# Fitting a nanobody to a ClpX-type ZB domain protein

The surface this nanobody covers centres on a strand of its target, a ClpX-type ZB domain-containing protein from Phycisphaerae. Around the strand lie a nonpolar helix face, an acidic loop, an aromatic patch and a stretch near the N-terminus.

Target sequence: MHRPGADPLDMNPEDFWCDFCRRPWSDKIPFVEGHRGSCICGNCLSMAWIAVETDDPELVRGEFFCVMSQESTADRAAQNRGDDPGWSSPSGPDAVISRKMIRMAAAVLSQDQENNWKKPPLPPQSSE

Starting nanobody (VHH): QVQLQESGGGLVQAGGSLRLSCTTSGRISNNYSVSWFRQAPGEEREFVGAIRGLVGSTDYADSVKGRFTISRDNAKNTFYLQMNSLKTEDTAVYYCAARRGPILRSAKLYDYWGQGTQVTVSS

Predicted starting complex, target first:
Amino acid sequence: MHRPGADPLDMNPEDFWCDFCRRPWSDKIPFVEGHRGSCICGNCLSMAWIAVETDDPELVRGEFFCVMSQESTADRAAQNRGDDPGWSSPSGPDAVISRKMIRMAAAVLSQDQENNWKKPPLPPQSSE
Amino acid sequence: QVQLQESGGGLVQAGGSLRLSCTTSGRISNNYSVSWFRQAPGEEREFVGAIRGLVGSTDYADSVKGRFTISRDNAKNTFYLQMNSLKTEDTAVYYCAARRGPILRSAKLYDYWGQGTQVTVSS
């Protein structure tokens, strides 16, 4: 998202905020940009990755708008992804990112030679 | 260390079309924005348009919107600027530039630059 009070005629990197925790963009912190200035930082992406790869029961299911792709559930259903869950930050804004976009962002960020972000290890699946 | 090289410039009649290419030194991360800038004699570098790799988002200056289109071919490590309905005011040296992060319109924020290719639109 864009920082409140950002000048649309003179944007700088720190005028872009993580949609999931509102931390400003910094070249020193892993970030991925989606559509229309949407962003996810490395810390939020780590939490989202764990949630979708462990099929967390608290994932967003049903109808949601993915801020990173700008897709509704109907848009995803037209691509046979209507059952795709989403993730939202437990302590942050109500923005949601879909499983597909989490996996795409993780692939991009883990292959980026200019940062140290890695897919976090998955916890043991000890519960049902 | 990203290396960029433009090609495809030349002389074209007003109303014509031209496609510029920007070839990178290898596959750059989808976390890079690739932008086209242009510079007419005696003027500052002007934002033309950009593409960002993850979702393929594009942004265009109002002066070229609807006439210019940016695309990429990942297999060829190449970005394209398709210029249609060319006008004499489009005459400039065209540069591709790259920056890790979001699309930004200020040339001073870009880290990597090509050497430029001349486009001349005659009436």

Numbering runs sequentially along each chain and follows no antibody scheme. All structures and changes in binding described here are computed predictions, and none has been checked by measurement.

At the start, the binder's CDR1 loop reaches target F31, V108 and E114, while CDR2 lies along target V32 to H35. CDR3 extends from the region around target P13, F16 and W25 to target D112 and E114. Each mutant is built on the template, meaning the best design so far, and is compared with it. Edits always refer to the binder.

## The helix face and the acidic loop

Problem: Does the L54F+R100Y mutant retain less affinity for the target than the template?

Solution: No, it is predicted to hold far more. In CDR2, L54 rests against target V32 and M104, and the larger F54 also reaches M101, A105 and V108 on the target's helix, a nonpolar surface well suited to an aromatic ring. In CDR3, Y100 replaces a salt bridge to target D112 with hydrogen bonds to target D112 and N115, while lying against the acidic loop. Binder S29 also gains a hydrogen bond to target D112. Either edit could account for the gain, and both enter the template.

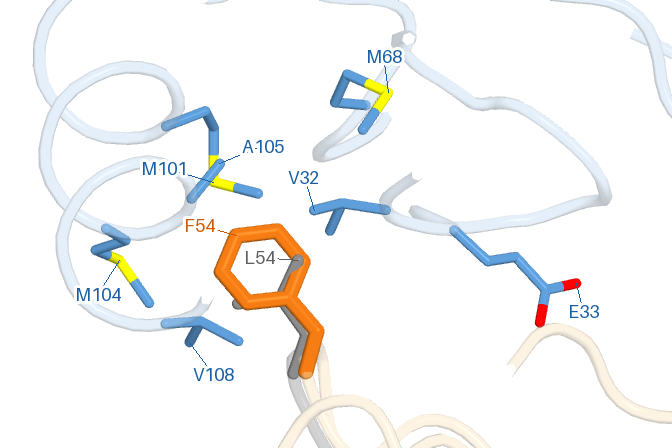
L54F, with the old side chain in gray, the new one in orange, and target residues including V32, M101, M104, A105 and V108 in blue. Only one of the repeated predictions is pictured each time, with dashes for its possible hydrogen bonds; the description keeps to bonds found in a majority of the models.

## The N-terminal stretch and nearby nonpolar surfaces

Problem: Does S106F reduce the binder's affinity for the target?

Solution: Yes, it reduces the predicted affinity. S106 in CDR3 has no lasting contact with the target, whereas F106 leans on target D10. A charged residue may be poor company for a nonpolar ring, though this contact alone hardly explains the loss. The template keeps serine.

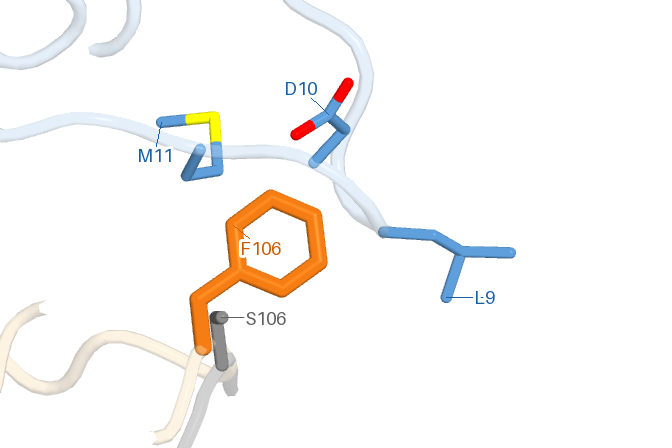
S106F beside target L9, D10 and M11.

Problem: What is the effect of P102I+L104P+L109H on binding to the target?

Solution: Favourable: predicted binding improves. All these edits lie in CDR3. I102 keeps proline's contacts with target F16 and W25 and adds target P13 and F31, so the branched side chain seems to fill the aromatic patch more fully. P104 only grazes target M11 to P13, where leucine sits snugly. H109 hydrogen-bonds to target N12 and rests on target P13, replacing a leucine that makes only faint contact.

Binder N30 leaves target V108, and binder R99 loses its salt bridge to target D27. No single edit can take the credit, and the whole set is carried forward.

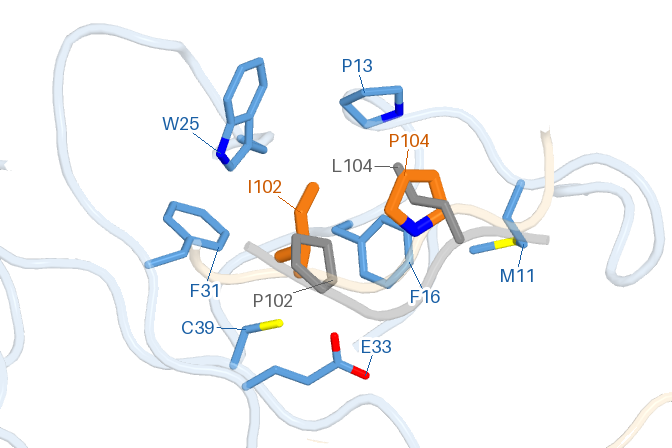
P102I+L104P with target M11, P13, F16, W25 and F31.

Problem: Does S33N+S106F reduce binding to the target?

Solution: No, it increases modelled binding. Binder position 33, in CDR1, has no stable target contact as either serine or asparagine. In the revised CDR3, S106 brushes target D10 and M11, while F106 settles against target L9, D10 and M11. Binder N31, I103 and H109 gain packing against target V32, E33 and N12, respectively. The ring makes the more visible change, but this mutant cannot show which edit helps. Both join the template.

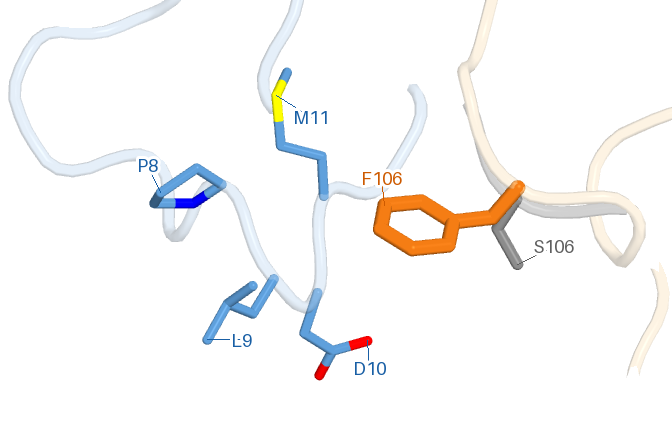
S106F alongside target P8, L9, D10 and M11.

Problem: Is F54N positive, negative or null for affinity?

Solution: Negative, most likely, with a large predicted loss. N54 hydrogen-bonds to the backbone of target E33 but gives up the ring's contacts with target V32 and the helix. Binder N31, I102 and I103 lose packing along the strand, and binder D59 comes close to the like-charged target E33. A small polar group apparently cannot make up for uncovering this nonpolar surface. F54 stays.

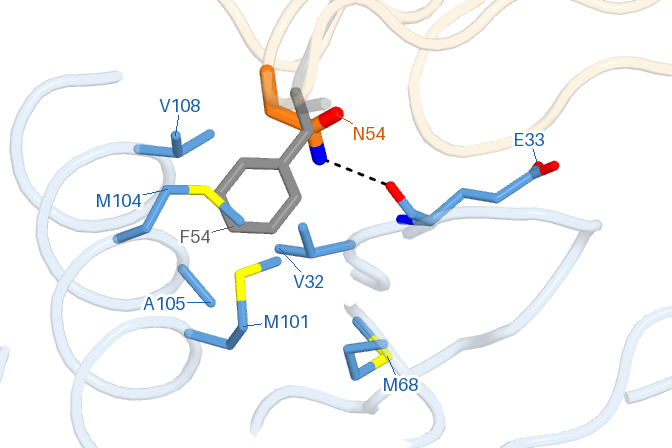
F54N with target V32, E33, M101, M104, A105 and V108.

Problem: Does F106S bring about stronger binding than the template shows?

Solution: No, computed binding roughly matches the template. Serine gives up the packing on target L9, D10 and M11 at no evident cost. Because this reversal leaves S33N in place, it points to S33N as the source of the earlier gain, perhaps through an effect on loop shape. The template retains F106, although its contacts seem dispensable.

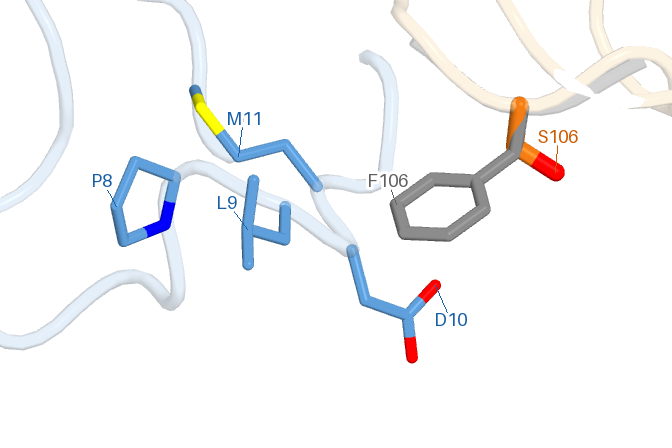
F106S next to target P8, L9, D10 and M11.

## The central strand and its flanks

Problem: Does the R52H+F106L mutant retain less affinity than the template?

Solution: Yes, it is predicted to retain far less. In CDR2, R52 forms a salt bridge with target E33 and a hydrogen bond to the backbone of target G34. H52 still touches E33 and hydrogen-bonds to it, but loses the bridge and the backbone bond. L106 only skims target D10 to N12, and binder N31, I102 and I103 lose strand packing. Since position 106 tolerates serine, histidine is the likelier cause. Neither edit is kept.

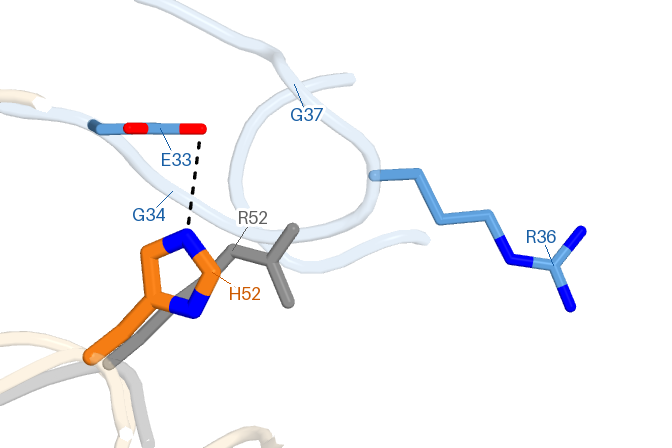
R52H near target E33, G34, R36 and G37.

Problem: Does S29Y+S57I reduce the binder's affinity for the target?

Solution: Yes, predicted affinity falls sharply. In CDR1, Y29 loses serine's hydrogen bond to target D112 and finds no steady partner. In CDR2, I57 keeps the contact with target H35 and adds a hydrogen bond through its own backbone. However, the binder shifts, its R52 and V55 lose contacts with target G34, and its N31 leaves target V32. Extra bulk at either site may disturb the fit. The template is unchanged.

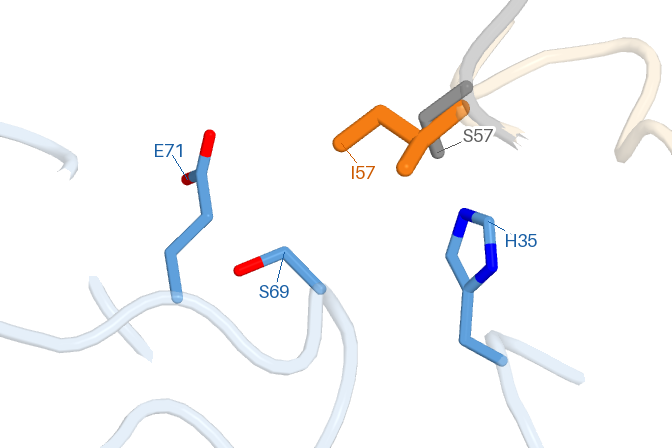
S57I with target H35, S69 and E71, the template overlaid on the mutant's pose.

Problem: How does Y100R+I103V affect binding to the target?

Solution: Unfavourably: modelled binding suffers. In CDR3, V103 preserves isoleucine's packing and backbone hydrogen bond with target E33. R100 forms salt bridges with target D112 and E114, but tyrosine's hydrogen bonds to target D112 and N115 disappear, as does the bond from binder S29 to target D112. This suggests that tyrosine's fit matters more than opposite charge, although valine may contribute to the loss. Both edits are dropped.

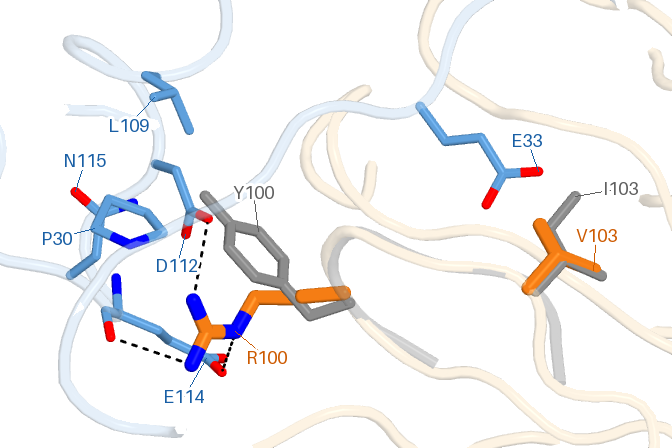
Y100R+I103V with target E33, D112, E114 and N115.

Problem: Does G101V reduce binding to the target?

Solution: Yes, it greatly reduces predicted binding. Both residues at this CDR3 position make a backbone-to-backbone hydrogen bond with target E33, yet the mutant docks differently. Glycine needs little room and allows backbone angles that valine resists, and either property could matter so close to the strand. G101 remains.

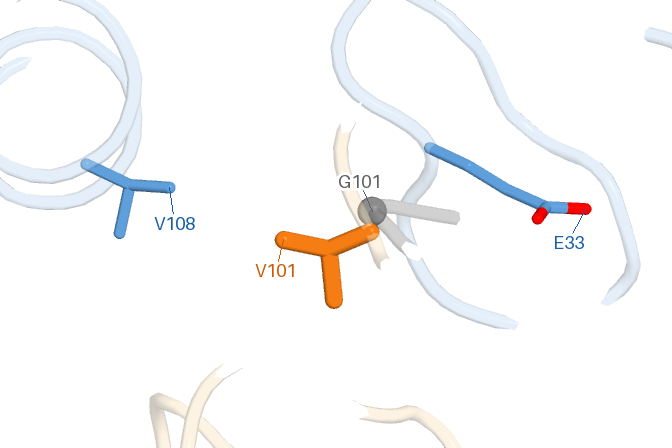
G101V with target E33 and V108, the template overlaid on the mutant's pose.

Problem: Does R52E+F54M rate as positive, negative or null for affinity?

Solution: Negative, most likely, and by a wide predicted margin. The mutant cannot be placed reliably on the target, so its contacts are unknown. Glutamate would put a negative charge where R52 pairs with target E33, and methionine would replace the flat ring on the helix with a flexible chain. Either CDR2 edit could hurt, and neither is kept.

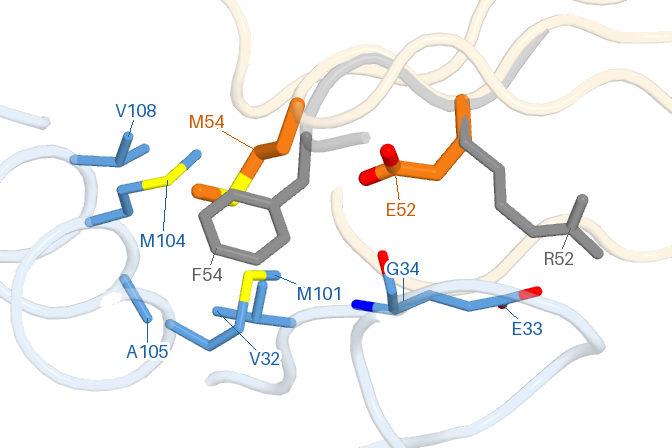
R52E+F54M overlaid on the template's pose, with target V32, E33, G34, M104 and V108.

Problem: Does R52N bring about stronger binding than the template shows?

Solution: Yes, stronger binding is predicted. N52 gives up arginine's packing and salt bridge with target E33 and hydrogen-bonds to the backbone of both target E33 and G34. The salt bridge is therefore dispensable in the model. A short amide may match the strand's backbone better than histidine does, while having less flexibility to lose than arginine. R52N enters the template.

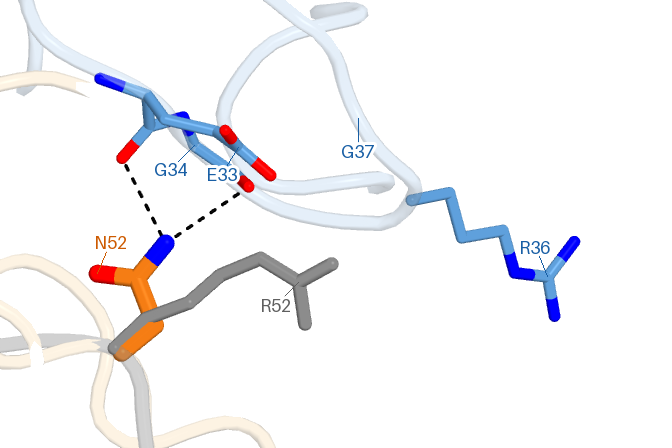
R52N near target E33, G34, R36 and G37.

## The rim, the strand and the aromatic patch

Problem: Does the Y32S+I103L mutant retain less affinity than the template?

Solution: Yes, it is expected to retain much less. In CDR1, Y32 lies against target E114 and hydrogen-bonds to it, whereas serine seems too short to reach. In CDR3, L103 keeps its backbone bond to target E33 but loses the packing. Binder N52 also loses its bond to target G34, and a new backbone bond between binder R105 and target M11 does not rescue the mutant. Either edit may be responsible, and the template stands.

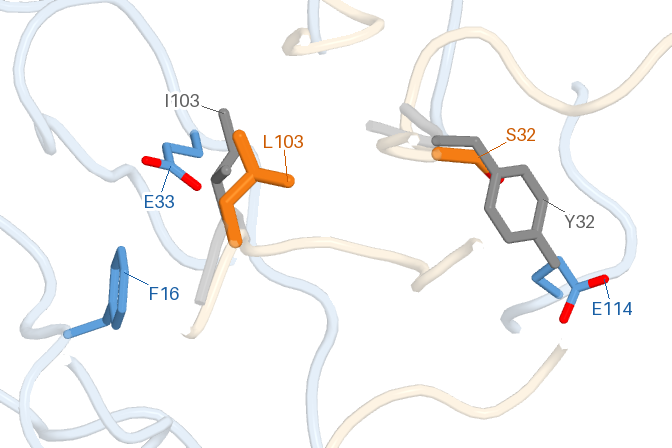
Y32S+I103L with target F16, E33 and E114.

Problem: Does N31W+V55D reduce the binder's affinity for the target?

Solution: Yes, computed affinity drops steeply. No dependable model of this complex emerges, so any explanation rests on the template. There, N31 in CDR1 bonds to the backbone of target F31 and touches target V32, while V55 in CDR2 covers target G34 and H35. Tryptophan may be too bulky for the first site, and aspartate may bury a charge at the second. Both are discarded.

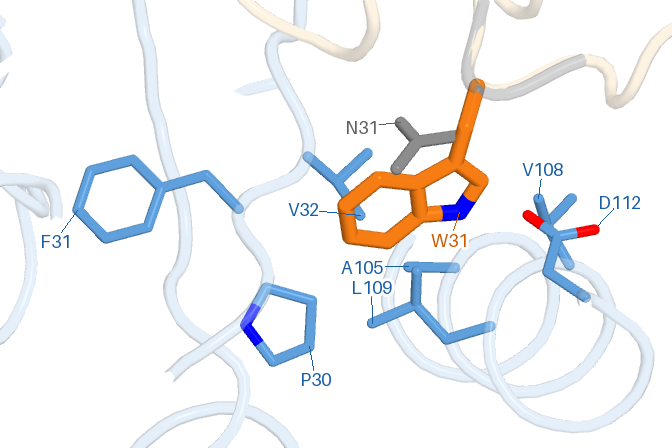
N31W overlaid on the template's pose, with target F31, V32, V108 and D112.

Problem: What does I102M+H109F do to binding?

Solution: The effect is unfavourable: predicted binding suffers badly. In CDR3, M102 holds on to target F16 and W25 but loses target P13 and F31. F109 still lies against target N12 and P13, but its ring cannot reproduce histidine's hydrogen bonds to target N12 and the M11 backbone. Poorer packing and lost polar bonds may both count, despite a new contact between binder R99 and target W25. The template keeps I102 and H109.

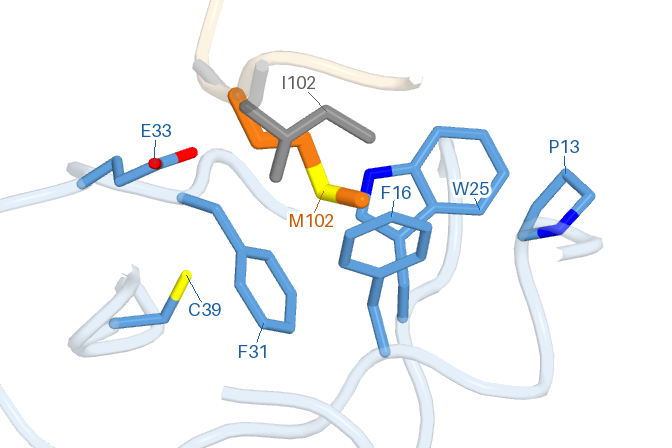
I102M among target P13, F16, W25 and F31.

Problem: Does N52R+V55T+I102M reduce binding to the target?

Solution: Yes, modelled binding is far weaker. R52 regains the salt bridge to target E33 but lacks asparagine's bond to that residue's backbone. T55 covers target G34 and H35 as valine does, and M102 again misses target F31. Undoing R52N probably explains part of the loss, while the shares of the other edits are unresolved. None is carried forward.

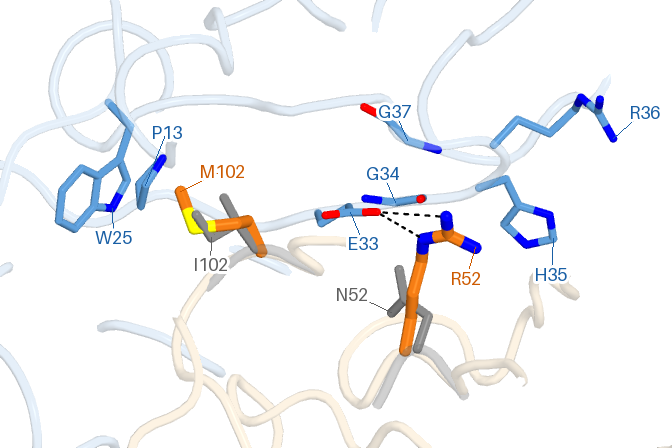
N52R+I102M with target P13, W25, E33, G34 and H35.

Problem: Is Y32R+S57L+Y100R positive, negative or null for affinity?

Solution: Negative, most likely, with a large computed loss. R32 in CDR1 and R100 in CDR3 each form a salt bridge with target E114, and L57 in CDR2 presses on target H35, which serine only brushes. However, the tyrosines' hydrogen bonds to the acidic loop are gone, along with those from binder S29 to target D112 and binder N52 to target G34. Positive charge again seems a poor substitute for tyrosine, though S57L may also contribute. The template is retained.

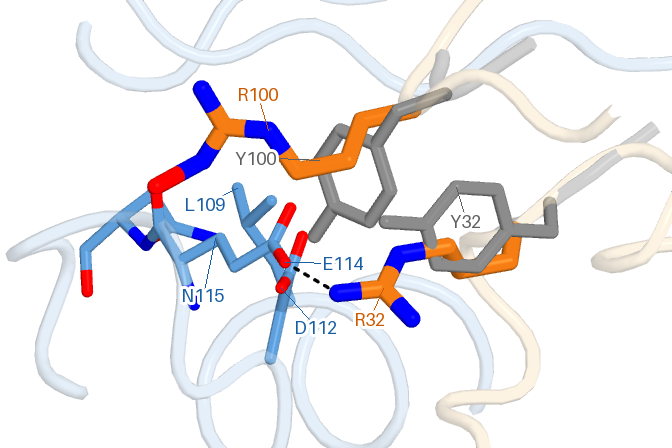
Y32R+Y100R beside target L109, D112, E114 and N115.

## The whole interface

The best design carries S33N+R52N+L54F+R100Y+P102I+L104P+S106F+L109H. It is predicted to bind far better than the starting nanobody, and its interface is modelled with confidence.

Final sequence: QVQLQESGGGLVQAGGSLRLSCTTSGRISNNYNVSWFRQAPGEEREFVGAINGFVGSTDYADSVKGRFTISRDNAKNTFYLQMNSLKTEDTAVYYCAARYGIIPRFAKHYDYWGQGTQVTVSS

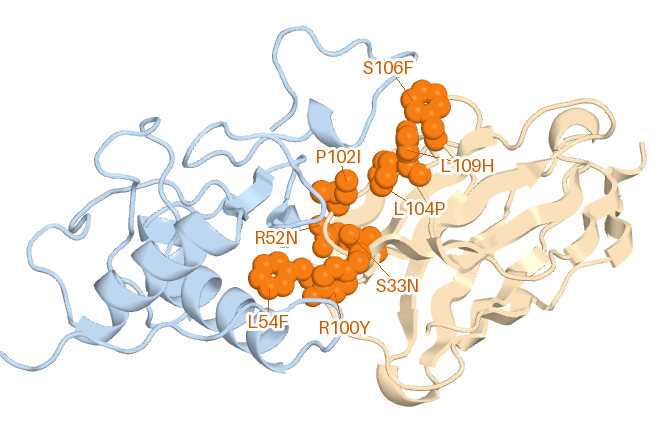
The final complex, with the target in pale blue, the binder in pale orange, and side chains that differ from the start as orange spheres.

The predictions most clearly favour a broad nonpolar ring at binder position 54 against the target's helix, a short amide at 52 bonding to the strand backbone, and glycine at 101. Single edits support each of these. Asparagine at binder position 33 appears to help indirectly, whereas the ring at 106 is neutral or harmful depending on the template.

Evidence from combined edits is less certain. It favours tyrosines at binder positions 32 and 100 and serine at 29, all hydrogen-bonding to the acidic loop. It also favours branched, nonpolar I102 in the aromatic patch, a hydrogen-bonding H109 beside the N-terminal stretch, and keeping binder N31, V55 and I103 along the strand.

The predictions argue against a small polar residue on the helix face, added bulk where compact binder residues meet the target, and new acidic side chains near the strand. They also disfavour arginine chosen only to match the target's negative charge, since well-placed neutral hydrogen bonds fare better than salt bridges at both target E33 and the acidic loop.